Q: What surface of the target does the binder cover?

A: It covers a patch of strands and loops on elongation factor P from Alphaproteobacteria. Phenylalanine, leucine and methionine side chains lie there among acidic and other polar ones. The 89-residue minibinder meets them mainly with helices 2 and 4.

Q: The target sequence is: MKIQTNEIRIGNILENNGKRCIVLKTATFKAGKGGAYIQVEMRDLKTRNKVNERWRTSDHVDKLEVVSRKCSFLFSDGPNSTFMDSENFEQFSVENSILGQGAKFLKENMSVTIDLIDNQAVAVLLPKTISMKISETETALKGQTATSSFKPATLENGVKIMVPGHIEVGTRILINTTDNTYSGKE

The starting binder is: MSLYERVMEKLAERPGNISPSRIFAAVMQVMQAAGVDDPDEFSRLLRQAFLEANPGGDAAEIEREADEAVERYLDLFRRFIERARERRQ

This is the structural model for those sequences.
Amino acid sequence: MKIQTNEIRIGNILENNGKRCIVLKTATFKAGKGGAYIQVEMRDLKTRNKVNERWRTSDHVDKLEVVSRKCSFLFSDGPNSTFMDSENFEQFSVENSILGQGAKFLKENMSVTIDLIDNQAVAVLLPKTISMKISETETALKGQTATSSFKPATLENGVKIMVPGHIEVGTRILINTTDNTYSGKE
Amino acid sequence: MSLYERVMEKLAERPGNISPSRIFAAVMQVMQAAGVDDPDEFSRLLRQAFLEANPGGDAAEIEREADEAVERYLDLFRRFIERARERRQ
């Protein structure tokens, strides 16, 4: 969407010179009798380099819209995961590289939020907390003094995690999806 | 080629487990491409594909699971069709 440069705000995502940039700072100033200018400091989303631009306030730039869609997970086929928009039931696929390690935590019908730019997914946000079952871990040991030490365990999806020593195979636990850490028993 | 054959072809295109939600996705895509919005046809396709994807095991349990899958996804299909009809108005 084209906007006038005087409408630019911090946090906008702009397409400039073939690059997608997030606005960090803006400043408007009047240069003599020639009219007002805006100086915009941005960060290139791909390279993370800072980019500075100076425009007349009447100039136009392309502002990219981030659209967030509430979706449910349907299935994966190895390189891709297919989701359905919960409001309009449109199905679309997202490359698992965009999900990263999160792809391993997807469960049938799991609710997610997918952020899109130009109808292309750029992020998939899992629920902050998910439930997973322990498939392998050491048997809990009796007779030891209470300790805060954690032990390795394997989740039902094969992902390894550290859990408190009292957790046993078959226990359902809560996982913080932000950092993939144990968050409690379910 | 029948709608069922198209569904099974779509399921065979990709490796991996054939879950109820994957079958639902395939049936939806095939019916939408064919312009078919009949809930009875949806239920038949979903059930048939589910039974074909799960040929072993306890037949009574598999039939119960097929019924549950149809019941679960039929409501979603009806909502999708209603919204599709609203967009045409």

What kind of evidence is there?

A: The structures and outcomes here all come from computation, not from measurement. Each mutant is built on the best design so far, the incumbent, and compared with it.

Q: Tell me if A25H, Q29A and R79L together compromise predicted binding.

A: Yes, it is predicted to be severely compromised. In the starting binder, Ala25 lies against the target's Phe75, Gln29 hydrogen-bonds to its Gln91, and Arg79 rests on its Phe89. The mutant cannot be placed reliably. Histidine may crowd a tight spot, and alanine cannot make glutamine's side-chain bond, but no single cause is isolated.

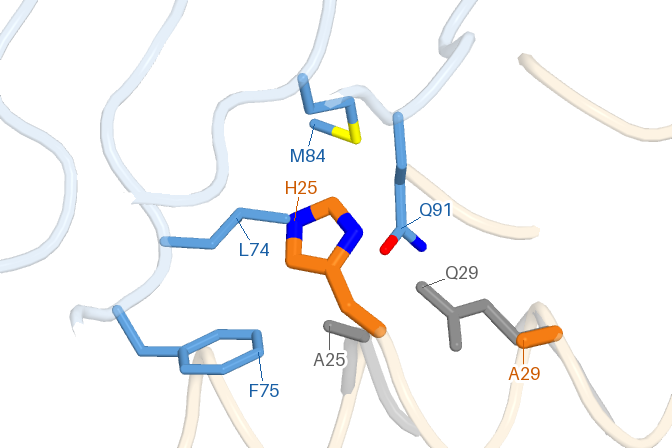
A25H and Q29A overlaid on the incumbent's pose, with old side chains gray, new ones orange, and target Leu74, Phe75, Met84 and Gln91 blue. Each close-up shows one of several predicted models, with close polar atoms joined by dashes; the text follows the consensus of the predictions, so the two can differ.

Q: Determine whether predicted binding rises after F80Y.

A: Yes, it rises greatly in the model, and this mutant becomes the incumbent. On helix 4, tyrosine lies against target Phe89 just as phenylalanine does, adding only a hydroxyl. Binder Phe24 gains contact with target Leu74, and binder Met28 reaches Phe89 while binder Leu76 eases off it. The hydroxyl shows no bond to the target, so the benefit may come from resettled hydrophobic packing.

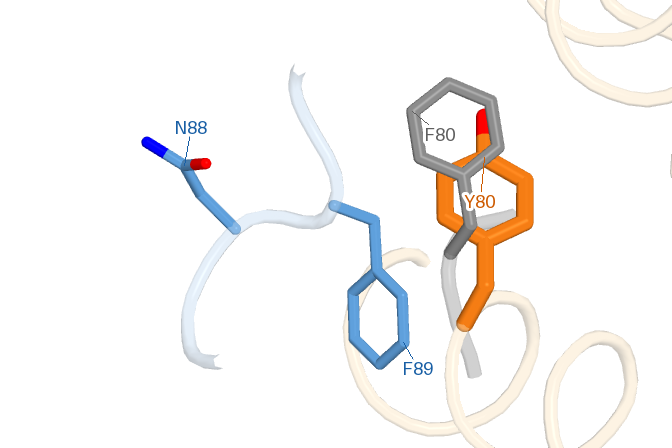
F80Y beside target Asn88 and Phe89.

Q: Might the Y73W mutant be expected to bind the target more poorly?

A: Yes, poorer binding is expected. Tyr73 on helix 4 hydrogen-bonds to target Glu108 and Asn109, whereas tryptophan only grazes them. In this setting, losing those bonds seems to outweigh binder Leu76's added contact with target Met84 and Phe89.

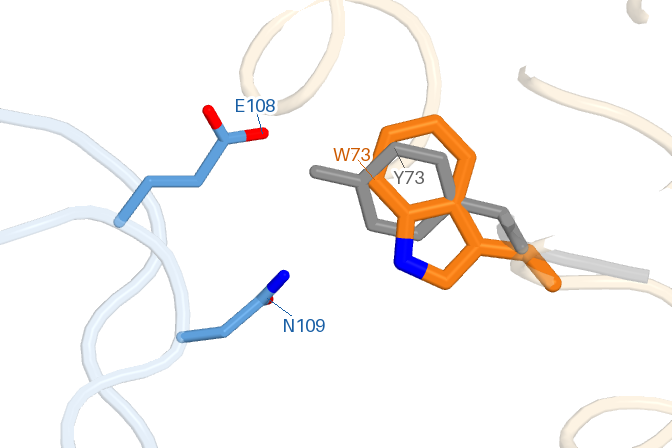
Y73W beside target Glu108 and Asn109.

Q: Describe the change in predicted affinity resulting from F24Y, R72L and R83E.

A: Predicted affinity falls sharply, and no dependable bound arrangement emerges. The incumbent's Phe24 sits on target Leu74 and Met84, its Arg72 skims target Glu108 and Asn109, and its Arg83 forms a salt bridge with target Glu87. A hydroxyl in a greasy patch could be costly, as could a more negative binder facing glutamates.

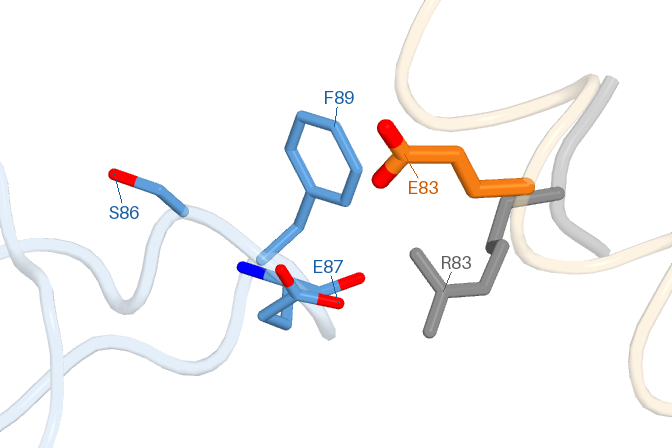
R83E overlaid on the incumbent's pose, with target Ser86, Glu87 and Phe89.

Q: Tell me if R22Q compromises modelled binding.

A: Yes, modelled binding is compromised. Both side chains reach from helix 2 to target Phe75, and binder Arg14 now joins in, but binder Tyr73 loses its hydrogen bond to target Asn109. Arginine's length or charge may help seat the helix.

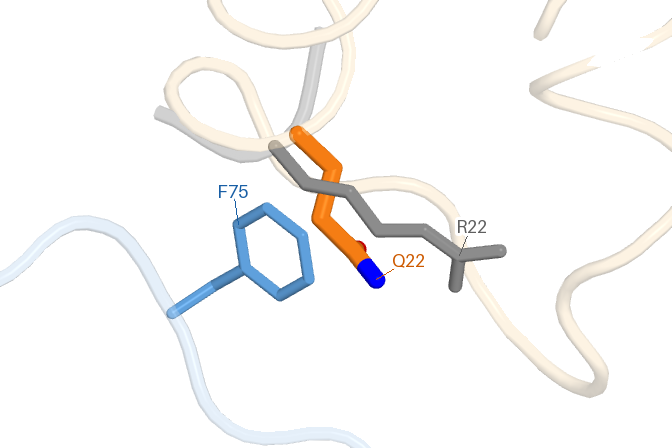
R22Q beside target Phe75.

Q: Determine whether predicted binding rises after A25Q, M28Q and R72M.

A: No, it is predicted to fall steeply, leaving the binder's placement uncertain. The incumbent's Ala25 and Met28 touch target Phe75 and Phe89 respectively, while its Arg72 is peripheral. Glutamine may be too bulky at 25 or too polar at 28, though the effects cannot be separated.

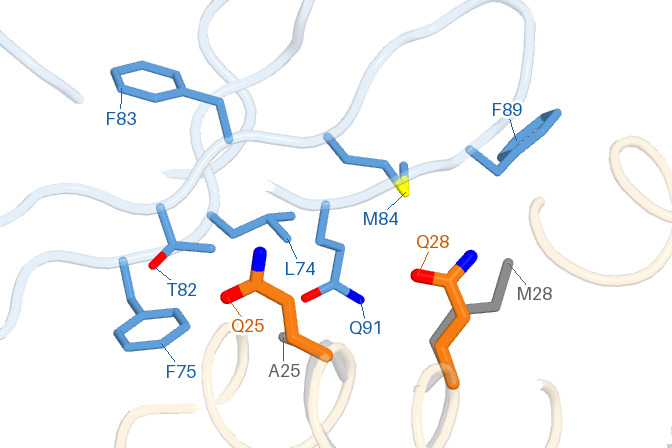
A25Q and M28Q overlaid on the incumbent's pose, with target residues including Phe75, Met84, Phe89 and Gln91.

Q: Might a mutant with R22Y, Q29N and Q32M be expected to bind more poorly?

A: Yes, much poorer binding is expected, with no trustworthy model of the complex. On helix 2, the substitutions replace the arginine on target Phe75, shorten the amide that reaches target Gln91, and remove a polar group near target Phe89. Any of them could contribute.

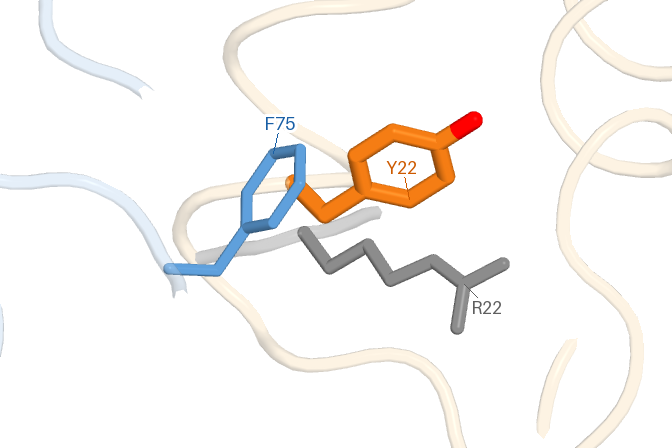
R22Y, from the triple mutant, with target Phe75.

Q: Describe the change in predicted affinity from M28L, Q32N and R79L.

A: Predicted affinity drops a long way. All three binder positions surround target Phe89, with Met28 against the ring and the others at its fringe. Branched leucine may fit less well than flexible methionine, but the mutant's contacts are too uncertain to confirm that.

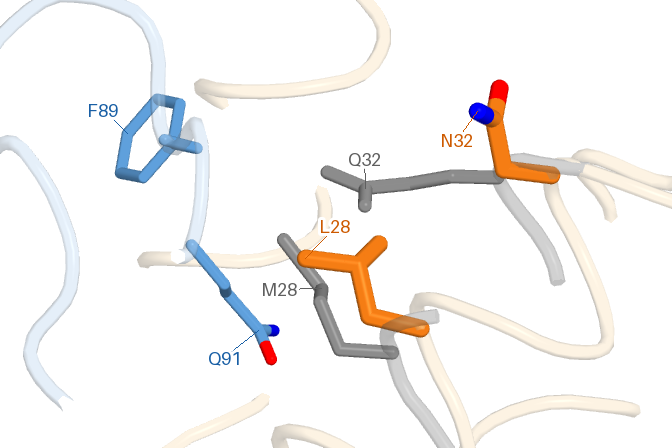
M28L and Q32N with target Phe89 and Gln91.

Q: Tell me if M31L, R79A and R83A compromise predicted binding.

A: No, predicted binding is about the same, so the incumbent stays. Binder position 31 has no lasting hold on the target with either residue. Both alanines on helix 4 touch target Phe89, and binder Arg83's bonds to target Glu87 disappear. Neither long, charged side chain seems essential.

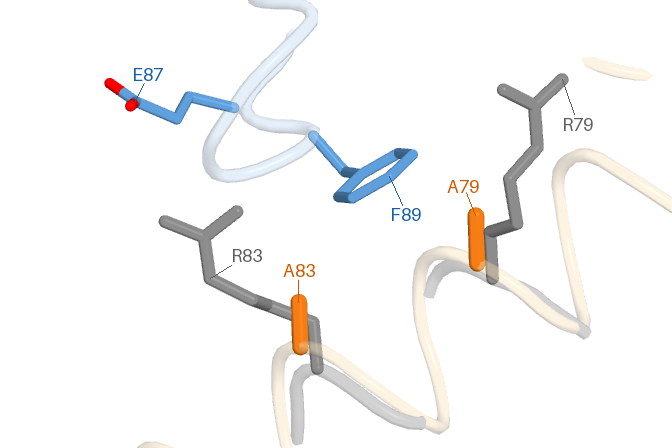
R79A and R83A beside target Glu87 and Phe89.

Q: Determine whether computed binding rises after R22Y alone.

A: No, computed binding falls heavily. Tyrosine still meets target Phe75, and binder Asn17 gains a hydrogen bond to the backbone of target Ser76, so the contacts don't explain the drop. Since glutamine also loses ground here, merely touching Phe75 appears insufficient.

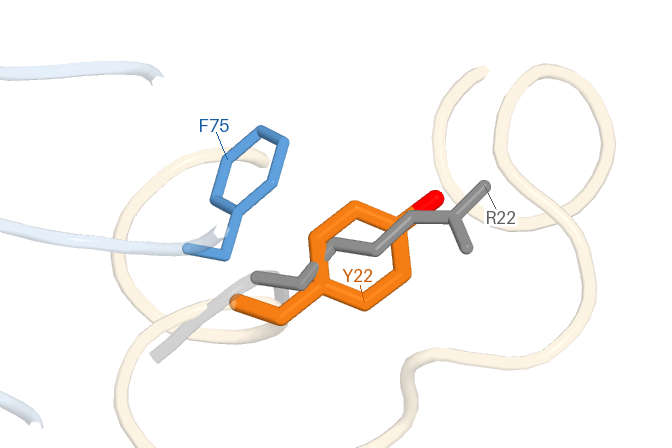
R22Y beside target Phe75.

Q: Might Q32M alone be expected to weaken binding?

A: Yes, weaker binding is expected. The binder's Gln32 only brushes target Phe89, and methionine finds no consistent partner. A polar residue may suit this edge better, but the contacts reveal little.

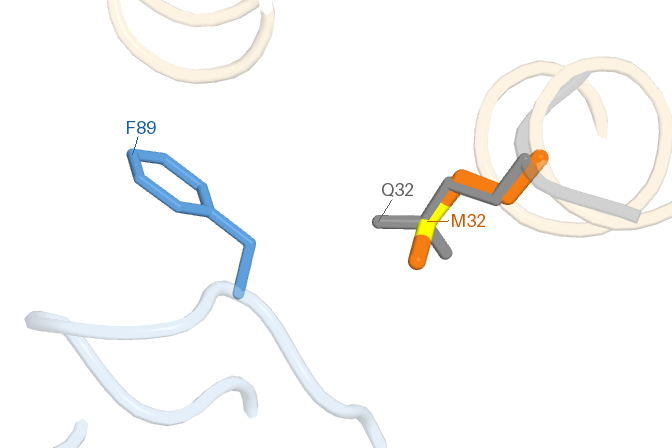
Q32M near target Phe89.

Q: Describe the change in predicted affinity from R83A alone.

A: Predicted affinity holds roughly steady, and the substitution is not kept. Alanine preserves contact with target Phe89 but gives up the salt bridge to target Glu87 and the hydrogen bond to its backbone. Those bonds may be worth little because water competes for them.

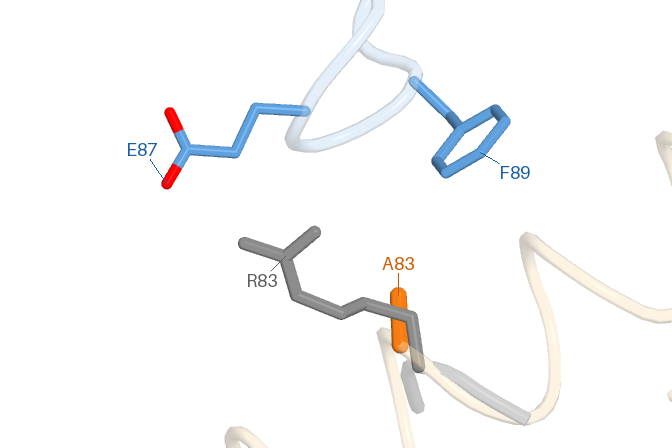
R83A beside target Glu87 and Phe89.

Q: Tell me if R14H, S21G and A25S compromise predicted binding.

A: They don't; they are predicted to strengthen it, and all three pass into the new incumbent. On helix 2, Ser25 keeps alanine's contact with target Phe75 and its backbone bond to target Gln91, and adds a side-chain hydrogen bond to Gln91. Binder Gly21 retains only the backbone bond to target Glu108, shedding serine's other contacts with it and with target Leu74.

The binder's loop loses Arg14's salt bridge to target Asp77. Elsewhere, its Arg79 settles onto target Phe89 and its Tyr73 loses the bond to target Asn109. The small new hydroxyl at 25 is a plausible benefit, but the credit belongs to the set.

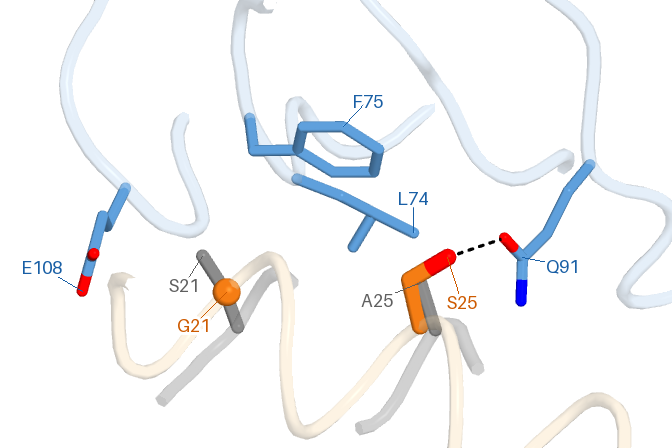
A25S and S21G with target Leu74, Phe75, Gln91 and Glu108.

Q: Determine whether predicted binding rises after S19F, R72H and L76M.

A: No, predicted binding falls sharply. In this incumbent, Arg72 forms a salt bridge with target Glu108, which histidine trades for contact with target Asn109. In the binder's loop, Phe19 loses serine's faint touch on target Phe75 and Glu108, while binder Met76 stays as loosely engaged as leucine. The lost bridge may matter, as may a hydrophobic ring left without a partner.

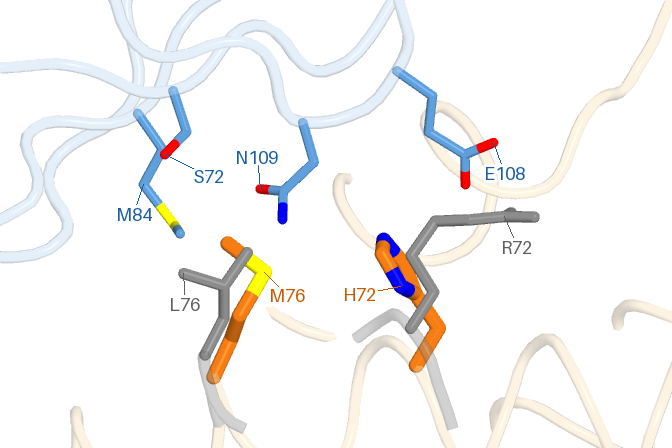
L76M and R72H with target Ser72, Met84, Glu108 and Asn109.

Q: Might a mutant with S19D, R72E and Y80K be expected to bind more poorly?

A: Yes, far poorer binding is expected, and the model finds no convincing placement. Two new acidic side chains would sit near target Glu108, probably repelling it, and lysine removes the aromatic ring that meets target Phe89. Either effect could be responsible.

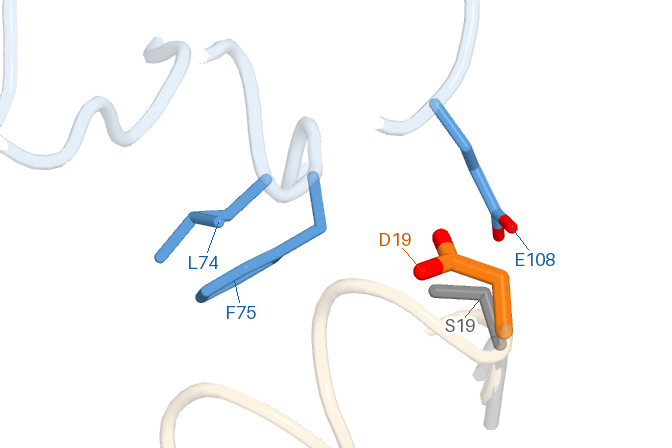
S19D overlaid on the incumbent's pose, with target Leu74, Phe75 and Glu108.

Q: Describe the change in predicted affinity resulting from I23A, R72T and Y73W.

A: Predicted affinity rises, and this mutant becomes the incumbent. Binder Trp73 lies against target Leu74, Glu108 and Asn109, which tyrosine by this stage only skims. Binder Thr72 exchanges the Glu108 salt bridge for contact with Asn109, and binder Ser19 gains a hydrogen bond to Glu108. Binder position 23 makes no sustained contact either way.

Y73W alone is unfavorable in the earlier setting, where tyrosine has hydrogen bonds to lose. Here those are already gone, and the smaller residues at 23 and 72 may help accommodate the larger ring.

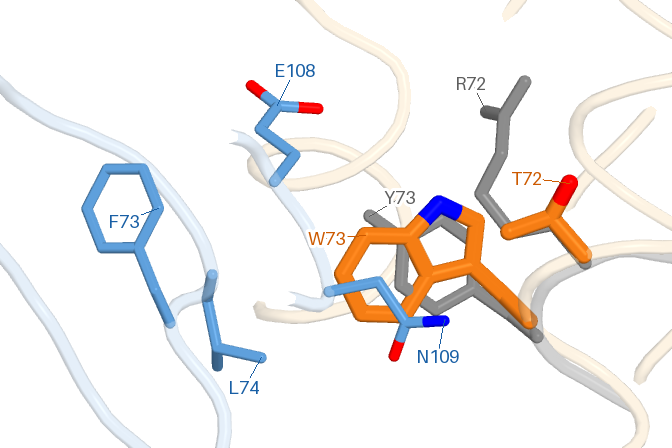
Y73W and R72T with target Phe73, Leu74, Glu108 and Asn109.

Q: Tell me if N17K, Q32R and R79A compromise predicted binding.

A: No, predicted binding is essentially intact, and the incumbent stays. Binder Gln32 now hydrogen-bonds to the backbone of target Phe89. Arginine keeps that bond, leans on Phe89 and also reaches the backbone of target Asn88. Binder Ala79 largely lets go of Phe89, and loop position 17 remains unengaged. The gains and losses may cancel.

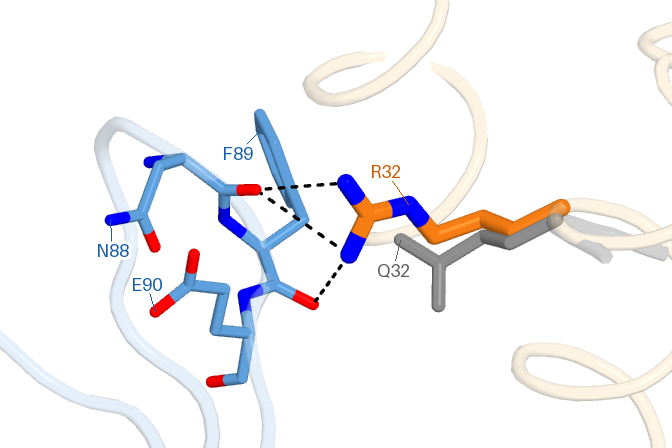
Q32R beside target Asn88, Phe89 and Glu90.

Q: Which design is best overall?

A: The one carrying R14H, S21G, I23A, A25S, R72T, Y73W and F80Y. It is predicted to bind far better than the start, with a confidently modelled interface in which its His14 hydrogen-bonds to target Asp77.

Its sequence is: MSLYERVMEKLAEHPGNISPGRAFSAVMQVMQAAGVDDPDEFSRLLRQAFLEANPGGDAAEIEREADEAVETWLDLFRRYIERARERRQ

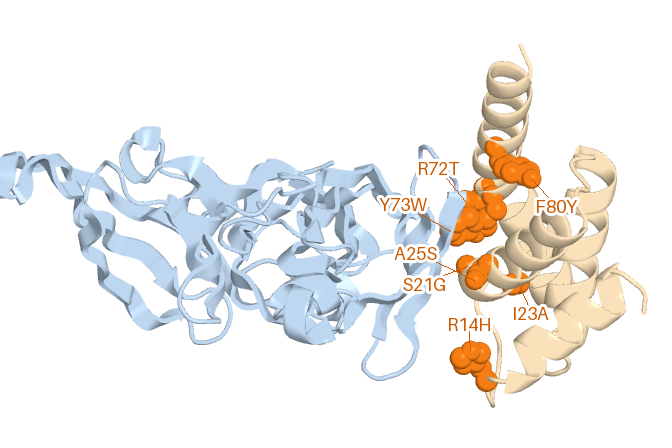
The whole final complex, with the target pale blue, the binder pale orange, and side chains that differ from the start as orange spheres.

Q: What does this target want from a binder?

A: The predictions favor a hydrophobic center, with binder Phe24, Met28 and Tyr80 covering target Leu74, Met84 and Phe89. Tyrosine at 80 is the one gain traced to a single substitution. Against target Phe75, they favor arginine at binder position 22 and a small residue at 25.

Around that center, they favor hydrogen bonds from binder Ser25 and Gln29 to target Gln91, and from binder Ser19 and the Gly21 backbone to target Glu108, along with a long polar side chain at 32. Tryptophan at binder position 73 is favored only in the later setting, alongside Ala23 and Thr72. The binder's arginines at 79 and 83 appear dispensable.

The predictions argue against glutamine or tyrosine at 22 and methionine at 32. Less certainly, since the evidence comes from combined substitutions, they disfavor bulk at 25, glutamine at 28, lysine at 80, and acidic side chains facing the target's Glu87 or Glu108.